Engineer: The target is translation initiation factor IF-3 from Orientia, possibly a single domain of it: MRSFISTNKSSGYLKVNGEIKAKQVRLIDESGNMIGITSLSEAISKAEMAGLDLVEFSQSDLPLCKILDYSKYKYEIKKKAQQAKKKQTKVTVKEIKLRPNIADGDLAIKIKSIKQFLSKNNKVNISVIFKGREIVHAEFGKQILDNIIDVCQVEGKIDSPPKMQGQVITMTMSPNIIKT

The starting minibinder is: SEELEAEAKELEQALAKTAIAMRDAMMAMKGLKDADDEDERKEEYYRGLVPRYNRLARNYDKFLRQYNRVKRRLQ

Modelled complex:
């Protein structure tokens, strides 16, 4: 006779103790030793005597079961998953804004900042902003960006080439040697 | 007899392990309660510790009853 089977499973849910329906299990004890094929009642008793839970890890007629603290196991699995998620979202994008008439000394400071951001594994979004009639000299903005590309080629590479959008030329650089 | 003494020793070990597990669960619940943290994972963990503590307490009572029976048979 087929029982009603729920199709709604939560992530990380495993059958424990009385929820296990197999008559015999392949038992791994609390020390990690393979005990072998053991009756369900004997496996549960061994888990209880250790102050722990019996947890089903495989779905078969002879499932693999381990003796462990299930509450702690669930917590550690979720904690590790969240830490891995944080690592994937740690990359940041830094913004550097310039004017087409920027003085050489100020440009050197901006270039130093760009190199530092790239060395710290950040992407850099570099914008040259034209105001009013400055757009007539858009070539100055391109020259500044070309210079930045040249002087920063060790630390970074072009991710998005210079693109004019309205009165702004924007370029993105990514750090070199990103092997994570 | 030797068999009764071995059984008593096993039950003493089970009582000790169960008591340690109860203490550890209670300390974990206390640590989570003291944290000023609304982390959903920690709340779920705390909720799991309460029924675990209650299971351990029932097991402790069971082992204690078994132990007392064995000790009386050794007299």
């Amino acid at each position: 006779m087929r029982s009603f089977i729920s199709t709604n499973k939560s992530s990380g849910y495993l059958k424990v103790n009385g929820e296990i329906k197999a008559k015999q299990v392949r038992l791994i004890d609390e020390s990690g030793n393979m005990i072998g094929i053991t009756s369900l009642s004997e496996a549960i008793s061994k888990a209880e005597m250790a102050g722990l839970d019996l947890v089903e890890f495989s779905q078969s007629d002879l499932p693999l079961c381990k003796i462990l603290d299930y509450s702690k196991y669930k917590y550690e699995i979720k904690k590790k998953a969240q830490q891995a998620k944080k690592k994937q979202t740690k990359v940041t994008v830094k913004e550097i804004k310039l004017r087409p008439n920027i003085a050489d000394g100020d440009l050197a400071i901006k270039i130093k900042s760009i190199k530092q951001f790239l060395s710290k594994n950040n992407k850099v979004n570099i914008s040259v902003i034209f105001k009013g009639r400055e757009i007539v000299h858009a070539e100055f903005g391109k020259q500044i960006l070309d210079n930045i590309i040249d002087v920063c080629q060790v630390e970074g590479k072009i991710d998005s080439p210079p693109k004019m959008q309205g009165q702004v030329i924007t370029m993105t650089m990514s750090p070199n040697i990103i092997k994570t | 007899s030797e068999e009764l003494e071995a059984e008593a020793k096993e039950l003493e070990q089970a009582l000790a392990k169960t008591a340690i597990a109860m203490r550890d669960a209670m300390m974990a619940m206390k640590g989570l309660k003291d944290a000023d943290d609304e982390d959903e994972r920690k709340e779920e963990y705390y909720r799991g510790l309460v029924p675990r503590y209650n299971r351990l307490a029932r097991n402790y009572d069971k082992f204690l009853r078994q132990y007392n029976r064995v000790k009386r048979r050794l007299q």

Analyst: All structures and binding effects discussed here are predicted, and none is measured.

Engineer: How does A14->V fare? The binder's A14, in helix 1, rests against the target's M49.

Analyst: It ranks far worse than the start, which remains our reference. No reliable bound arrangement emerges. The fit against M49 is probably too close for a branched side chain, and valine also suits a helix less well.

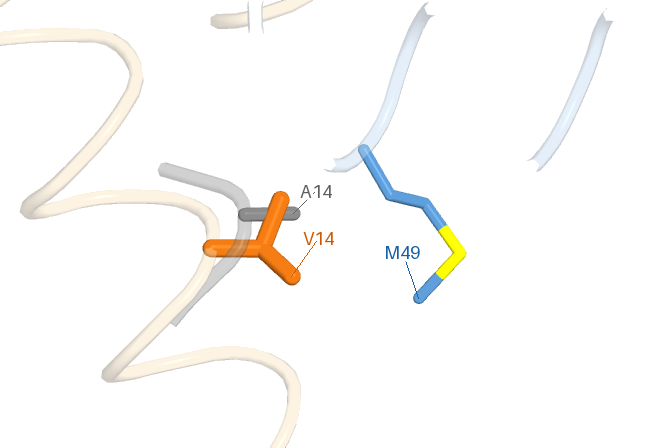
A14->V is shown near target M49, with the old side chain gray, the new one orange and the target residue blue. Only one of the repeated predictions is pictured each time, with dashes for its possible hydrogen bonds; the discussion ignores those that don't recur across predictions.

Engineer: What about A21->Q? That helix 1 alanine only grazes the target's G51.

Analyst: It is computed to be strongly unfavorable, and the binder's placement becomes uncertain. A light contact need not mean spare room: glutamine may crowd the target's loop. A21 stays.

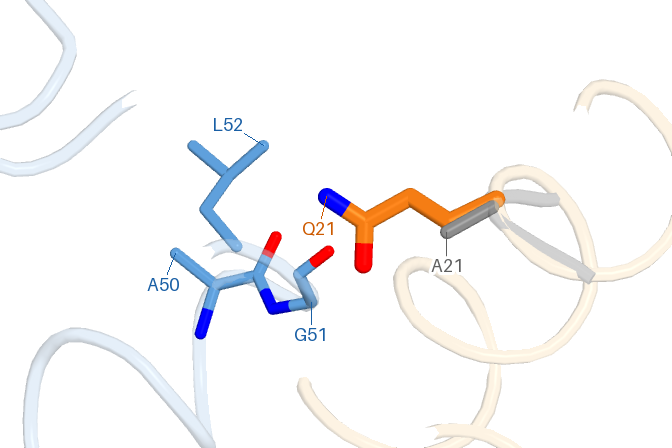
A21->Q is overlaid on the earlier design's pose, beside target A50, G51 and L52.

Engineer: In helix 2, the binder's G48 brushes the target's S71. What does G48->D do?

Analyst: This candidate ranks better and becomes the reference. D48 forms a salt bridge with the target's K74. That charge pair is the likely reason, though replacing a flexible glycine may also steady the helix.

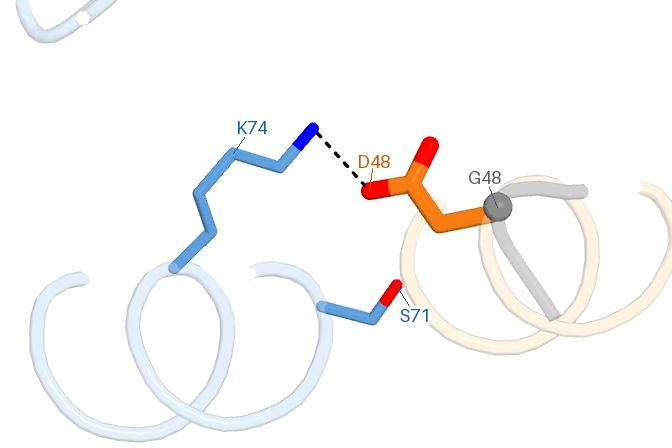
G48->D is shown with target S71 and K74.

Engineer: And A14->V/L49->R? Binder A14 meets target M49, while binder L49 has only slight contact with target S71.

Analyst: The pair ranks far worse and is dropped. It yields no dependable complex. Valine was already damaging alone and could explain this, so the effect of the arginine remains unknown.

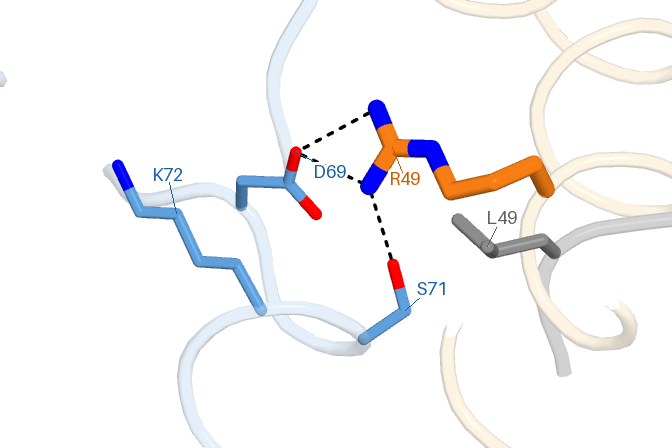
L49->R is shown with target D69, S71 and K72.

Engineer: What happens with R52->V? The binder's R52 hydrogen-bonds to the backbone of target G51, forms salt bridges with target D53 and D69, and lies against D69.

Analyst: The mutation is computed to be highly unfavorable, so R52 stays. The binder cannot be placed with confidence. Valine has neither the reach nor the charge for this acidic patch, and its side chain cannot donate a hydrogen bond, which probably explains the loss.

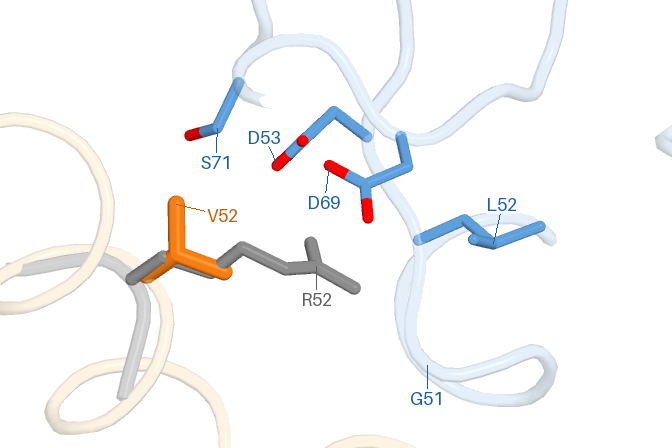
R52->V is overlaid on the earlier design's pose, with target G51, L52, D53, D69 and S71.

Engineer: Take Y45->L/D48->Y. Binder Y45 lies across target S71, K72 and Y75, and binder D48 pairs with target K74.

Analyst: That ranks far worse, and the reference holds. No clear binding mode is predicted. The candidate gives up a broad aromatic contact and a charge pair together, and either loss could be responsible.

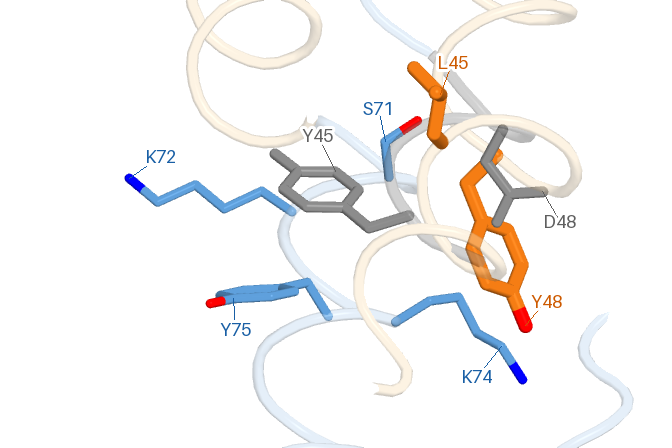
Y45->L/D48->Y is shown with target S71, K72, K74 and Y75.

Engineer: How about R41->Q/K62->R? In the reference, binder R41 contacts target Y75, K78, K79 and Q82, while binder K62 forms a salt bridge with target E48.

Analyst: The combination is computed to be favorable, and both mutations carry forward. Q41 still touches Y75 and K78, and R62 keeps the bridge to E48. Removing a positive charge beside the target's lysines may ease repulsion, or arginine may pair better with the glutamate. The two effects cannot be separated.

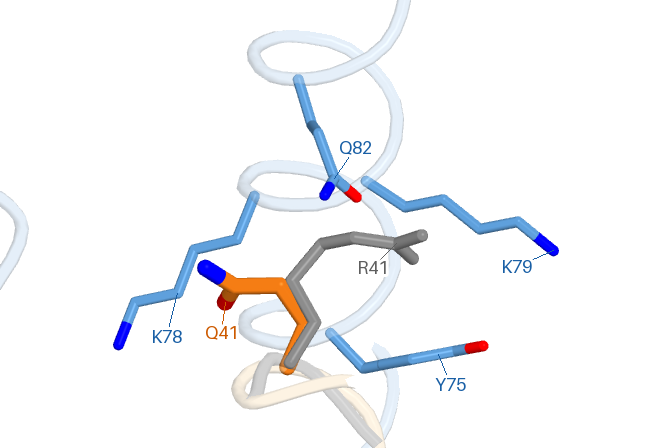
R41->Q is shown with target Y75, K78, K79 and Q82.

Engineer: What of K42->L/L56->T? Binder K42 leans on target Y75, and binder L56 covers target G51.

Analyst: It ranks far worse, so neither is kept. L42 still meets Y75, but T56 scarcely reaches G51. Thinner packing on the loop and threonine's weaker helix preference are plausible causes, although the mutation at 42 may contribute.

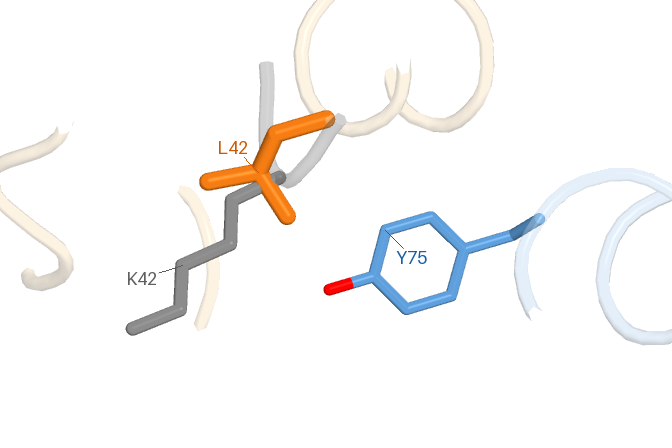
K42->L is shown with target Y75.

Engineer: E5->R/E10->R reverses two charges in helix 1. Binder E5 has no lasting target contact, and E10 sits against target M49. What follows?

Analyst: The ranking is essentially unchanged, and so the reference stays. R5 remains out of contact and R10 only skims M49. This suggests that neither glutamate is essential.

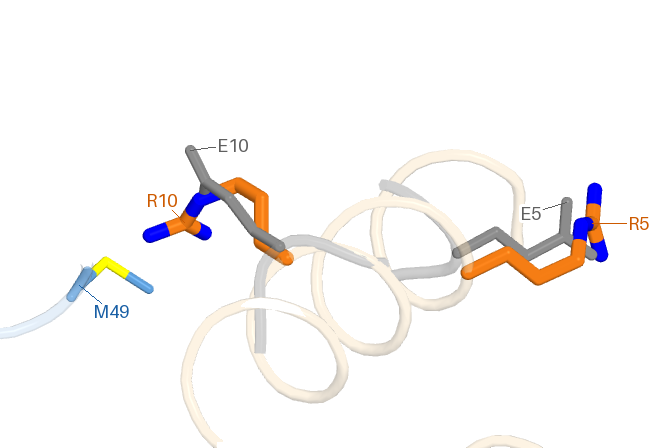
E5->R/E10->R is shown with target M49.

Engineer: And D48->Q/F63->K? Binder D48 bridges to target K74, and binder F63 rests on target E48 and M49.

Analyst: This candidate is computed to be very unfavorable and is set aside. Its position on the target is unresolved. Glutamine removes the charge facing K74, while lysine replaces an aromatic surface well suited to methionine. Both could matter, in unknown proportion.

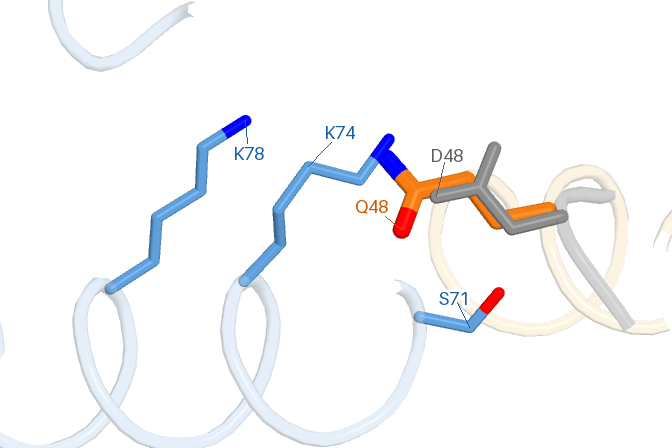
D48->Q is overlaid on the earlier design's pose, with target S71, K74 and K78.

Engineer: How does K33->E/Q41->I compare? Binder K33 makes no persistent target contact, and Q41 touches target Y75 and K78.

Analyst: It ranks better and becomes the reference. I41 contacts the target's K79 and Q82 as well as Y75 and K78. Isoleucine plausibly suits the tyrosine ring and the hydrocarbon stems of the lysines. E33 makes no stable contact, but its charge could complement this basic region from a distance, so the credit goes to the pair.

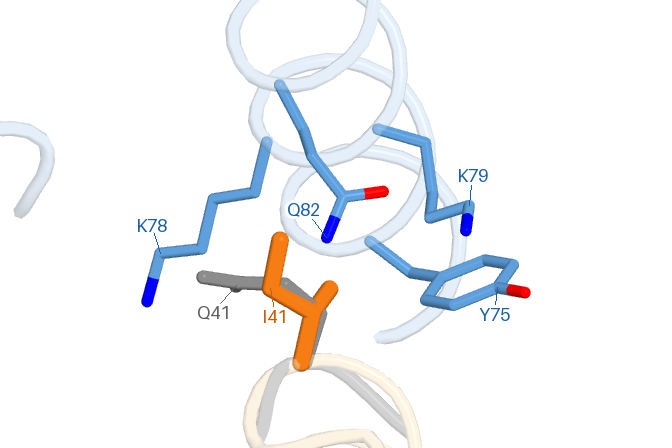
Q41->I is shown with target Y75, K78, K79 and Q82.

Engineer: The binder's P51 sits within helix 2 without consistently touching the target. What does P51->K change?

Analyst: It is computed to be about neutral, and proline is retained. Lysine does not engage the target either. Removing a proline often helps a helix, but no benefit is apparent here.

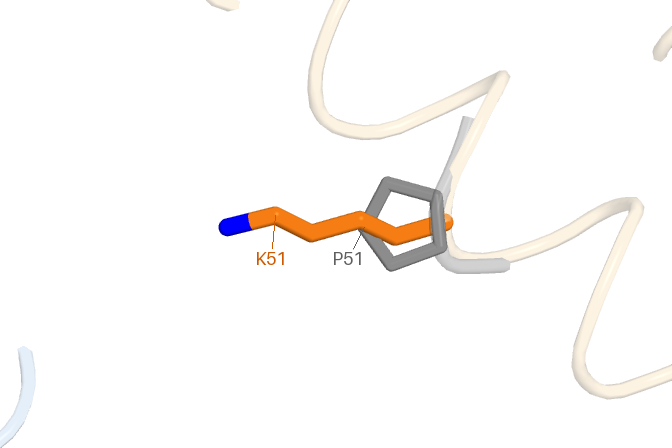
P51->K is shown with no target residue near enough to draw.

Engineer: What about K17->A/N59->D? Binder K17 lies against target A50, and binder N59 now only grazes target E48.

Analyst: The candidate ranks far worse and is discarded. There is no trustworthy bound structure to inspect. Alanine may be too short to reach A50, and aspartate may repel E48, but neither mutation is seen alone.

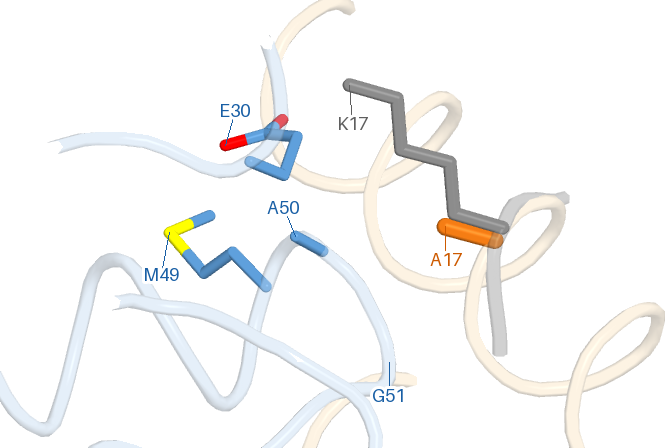
K17->A is overlaid on the earlier design's pose, with target E30, M49, A50 and G51.

Engineer: And K17->R/R62->P? Binder K17 has that contact with target A50, and binder R62 pairs with target E48.

Analyst: That is computed to be unfavorable, so the reference stands. R17 preserves the A50 contact, but P62 loses the salt bridge. Elsewhere, binder N59 settles against target E48, while binder A21 loses its packing against target G51. Proline is the likelier cause, since it removes a charge pair and may distort helix 2, though R17 cannot be cleared.

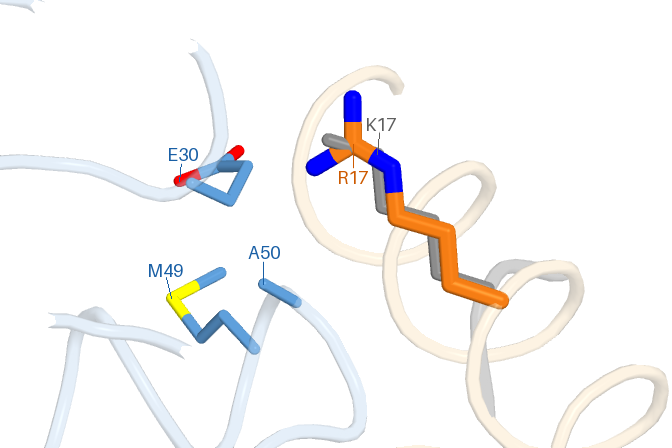
K17->R is shown with target E30, M49 and A50.

Engineer: Consider I41->F/R52->H. Binder I41 contacts target Y75, K78, K79 and Q82, and binder R52 engages target G51, D53 and D69.

Analyst: It ranks worse and is not adopted. F41 keeps Y75, K78 and Q82, while H52 only brushes target D53, D69 and S71. Binder D39 gains a hydrogen bond to target Y75 and packing against Y75 and K79, and binder K42 loses its Y75 contact. Losing the arginine's polar network probably outweighs those gains, as histidine is shorter and mostly uncharged. Phenylalanine's share is unclear.

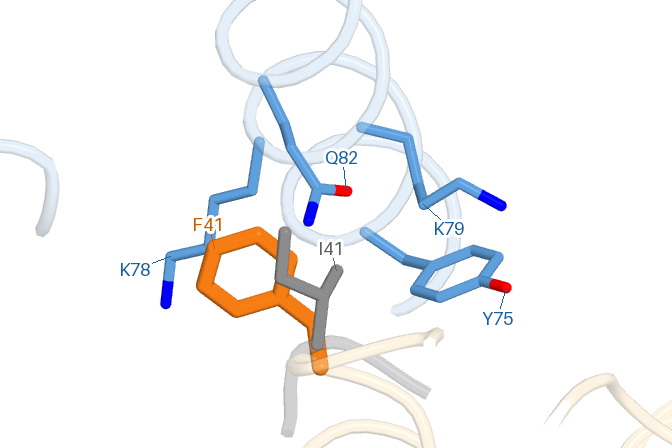
I41->F is shown with target Y75, K78, K79 and Q82.

Engineer: What does Y45->D do, where the binder's tyrosine spans target S71, K72 and Y75?

Analyst: It is computed to be strongly unfavorable, and Y45 stays. No convincing complex is predicted. Although target lysines are nearby, a small acid apparently cannot replace the ring's broad packing.

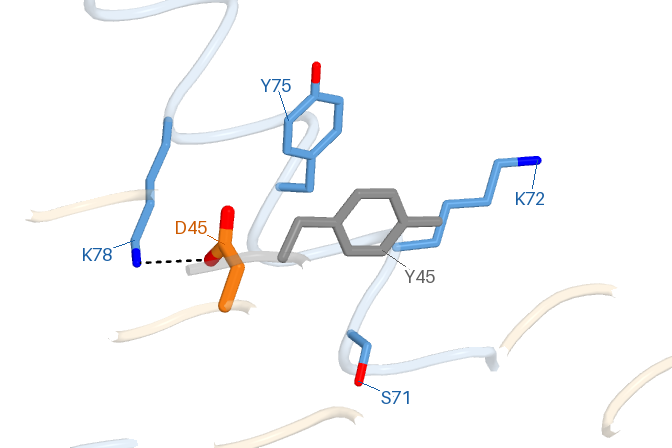
Y45->D is shown with target S71, K72, Y75 and K78.

Engineer: Which candidate is best overall?

Analyst: The one carrying K33->E/R41->I/G48->D/K62->R relative to the start. It ranks far better than the starting design, and its interface is predicted with confidence. Its sequence is: SEELEAEAKELEQALAKTAIAMRDAMMAMKGLEDADDEDEIKEEYYRDLVPRYNRLARNYDRFLRQYNRVKRRLQ

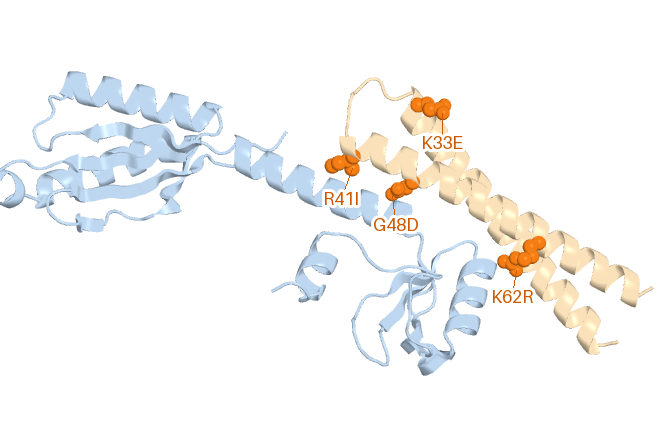
The final complex is shown with the target pale blue, the binder pale orange and side chains that differ from the start as orange spheres.

Engineer: What does this target want from a binder?

Analyst: Along the target's lysine-rich helix, the predictions favor nonpolar packing flanked by acids. The binder's isoleucine at 41 and aromatic Y45 supply the packing, while its D39, E44 and D48 pair with target K79, K78 and K74, respectively. Of those acids, only D48 is supported by a single mutation.

At the target's acidic sites, they favor long, positive binder side chains: R52 facing D53 and D69, R55 facing D53, and arginine or lysine at 62 facing E48. Around target M49, A50 and G51, they favor keeping the binder's small alanines at 14 and 21. Paired mutations also suggest keeping a long side chain at 17 and the hydrophobic L56 and F63.

The predictions argue against enlarging those alanines, shortening R52 or trading Y45 for a small acid, and less certainly against an acid at 59 or proline at 62. Binder positions 5, 10 and 51 appear more tolerant.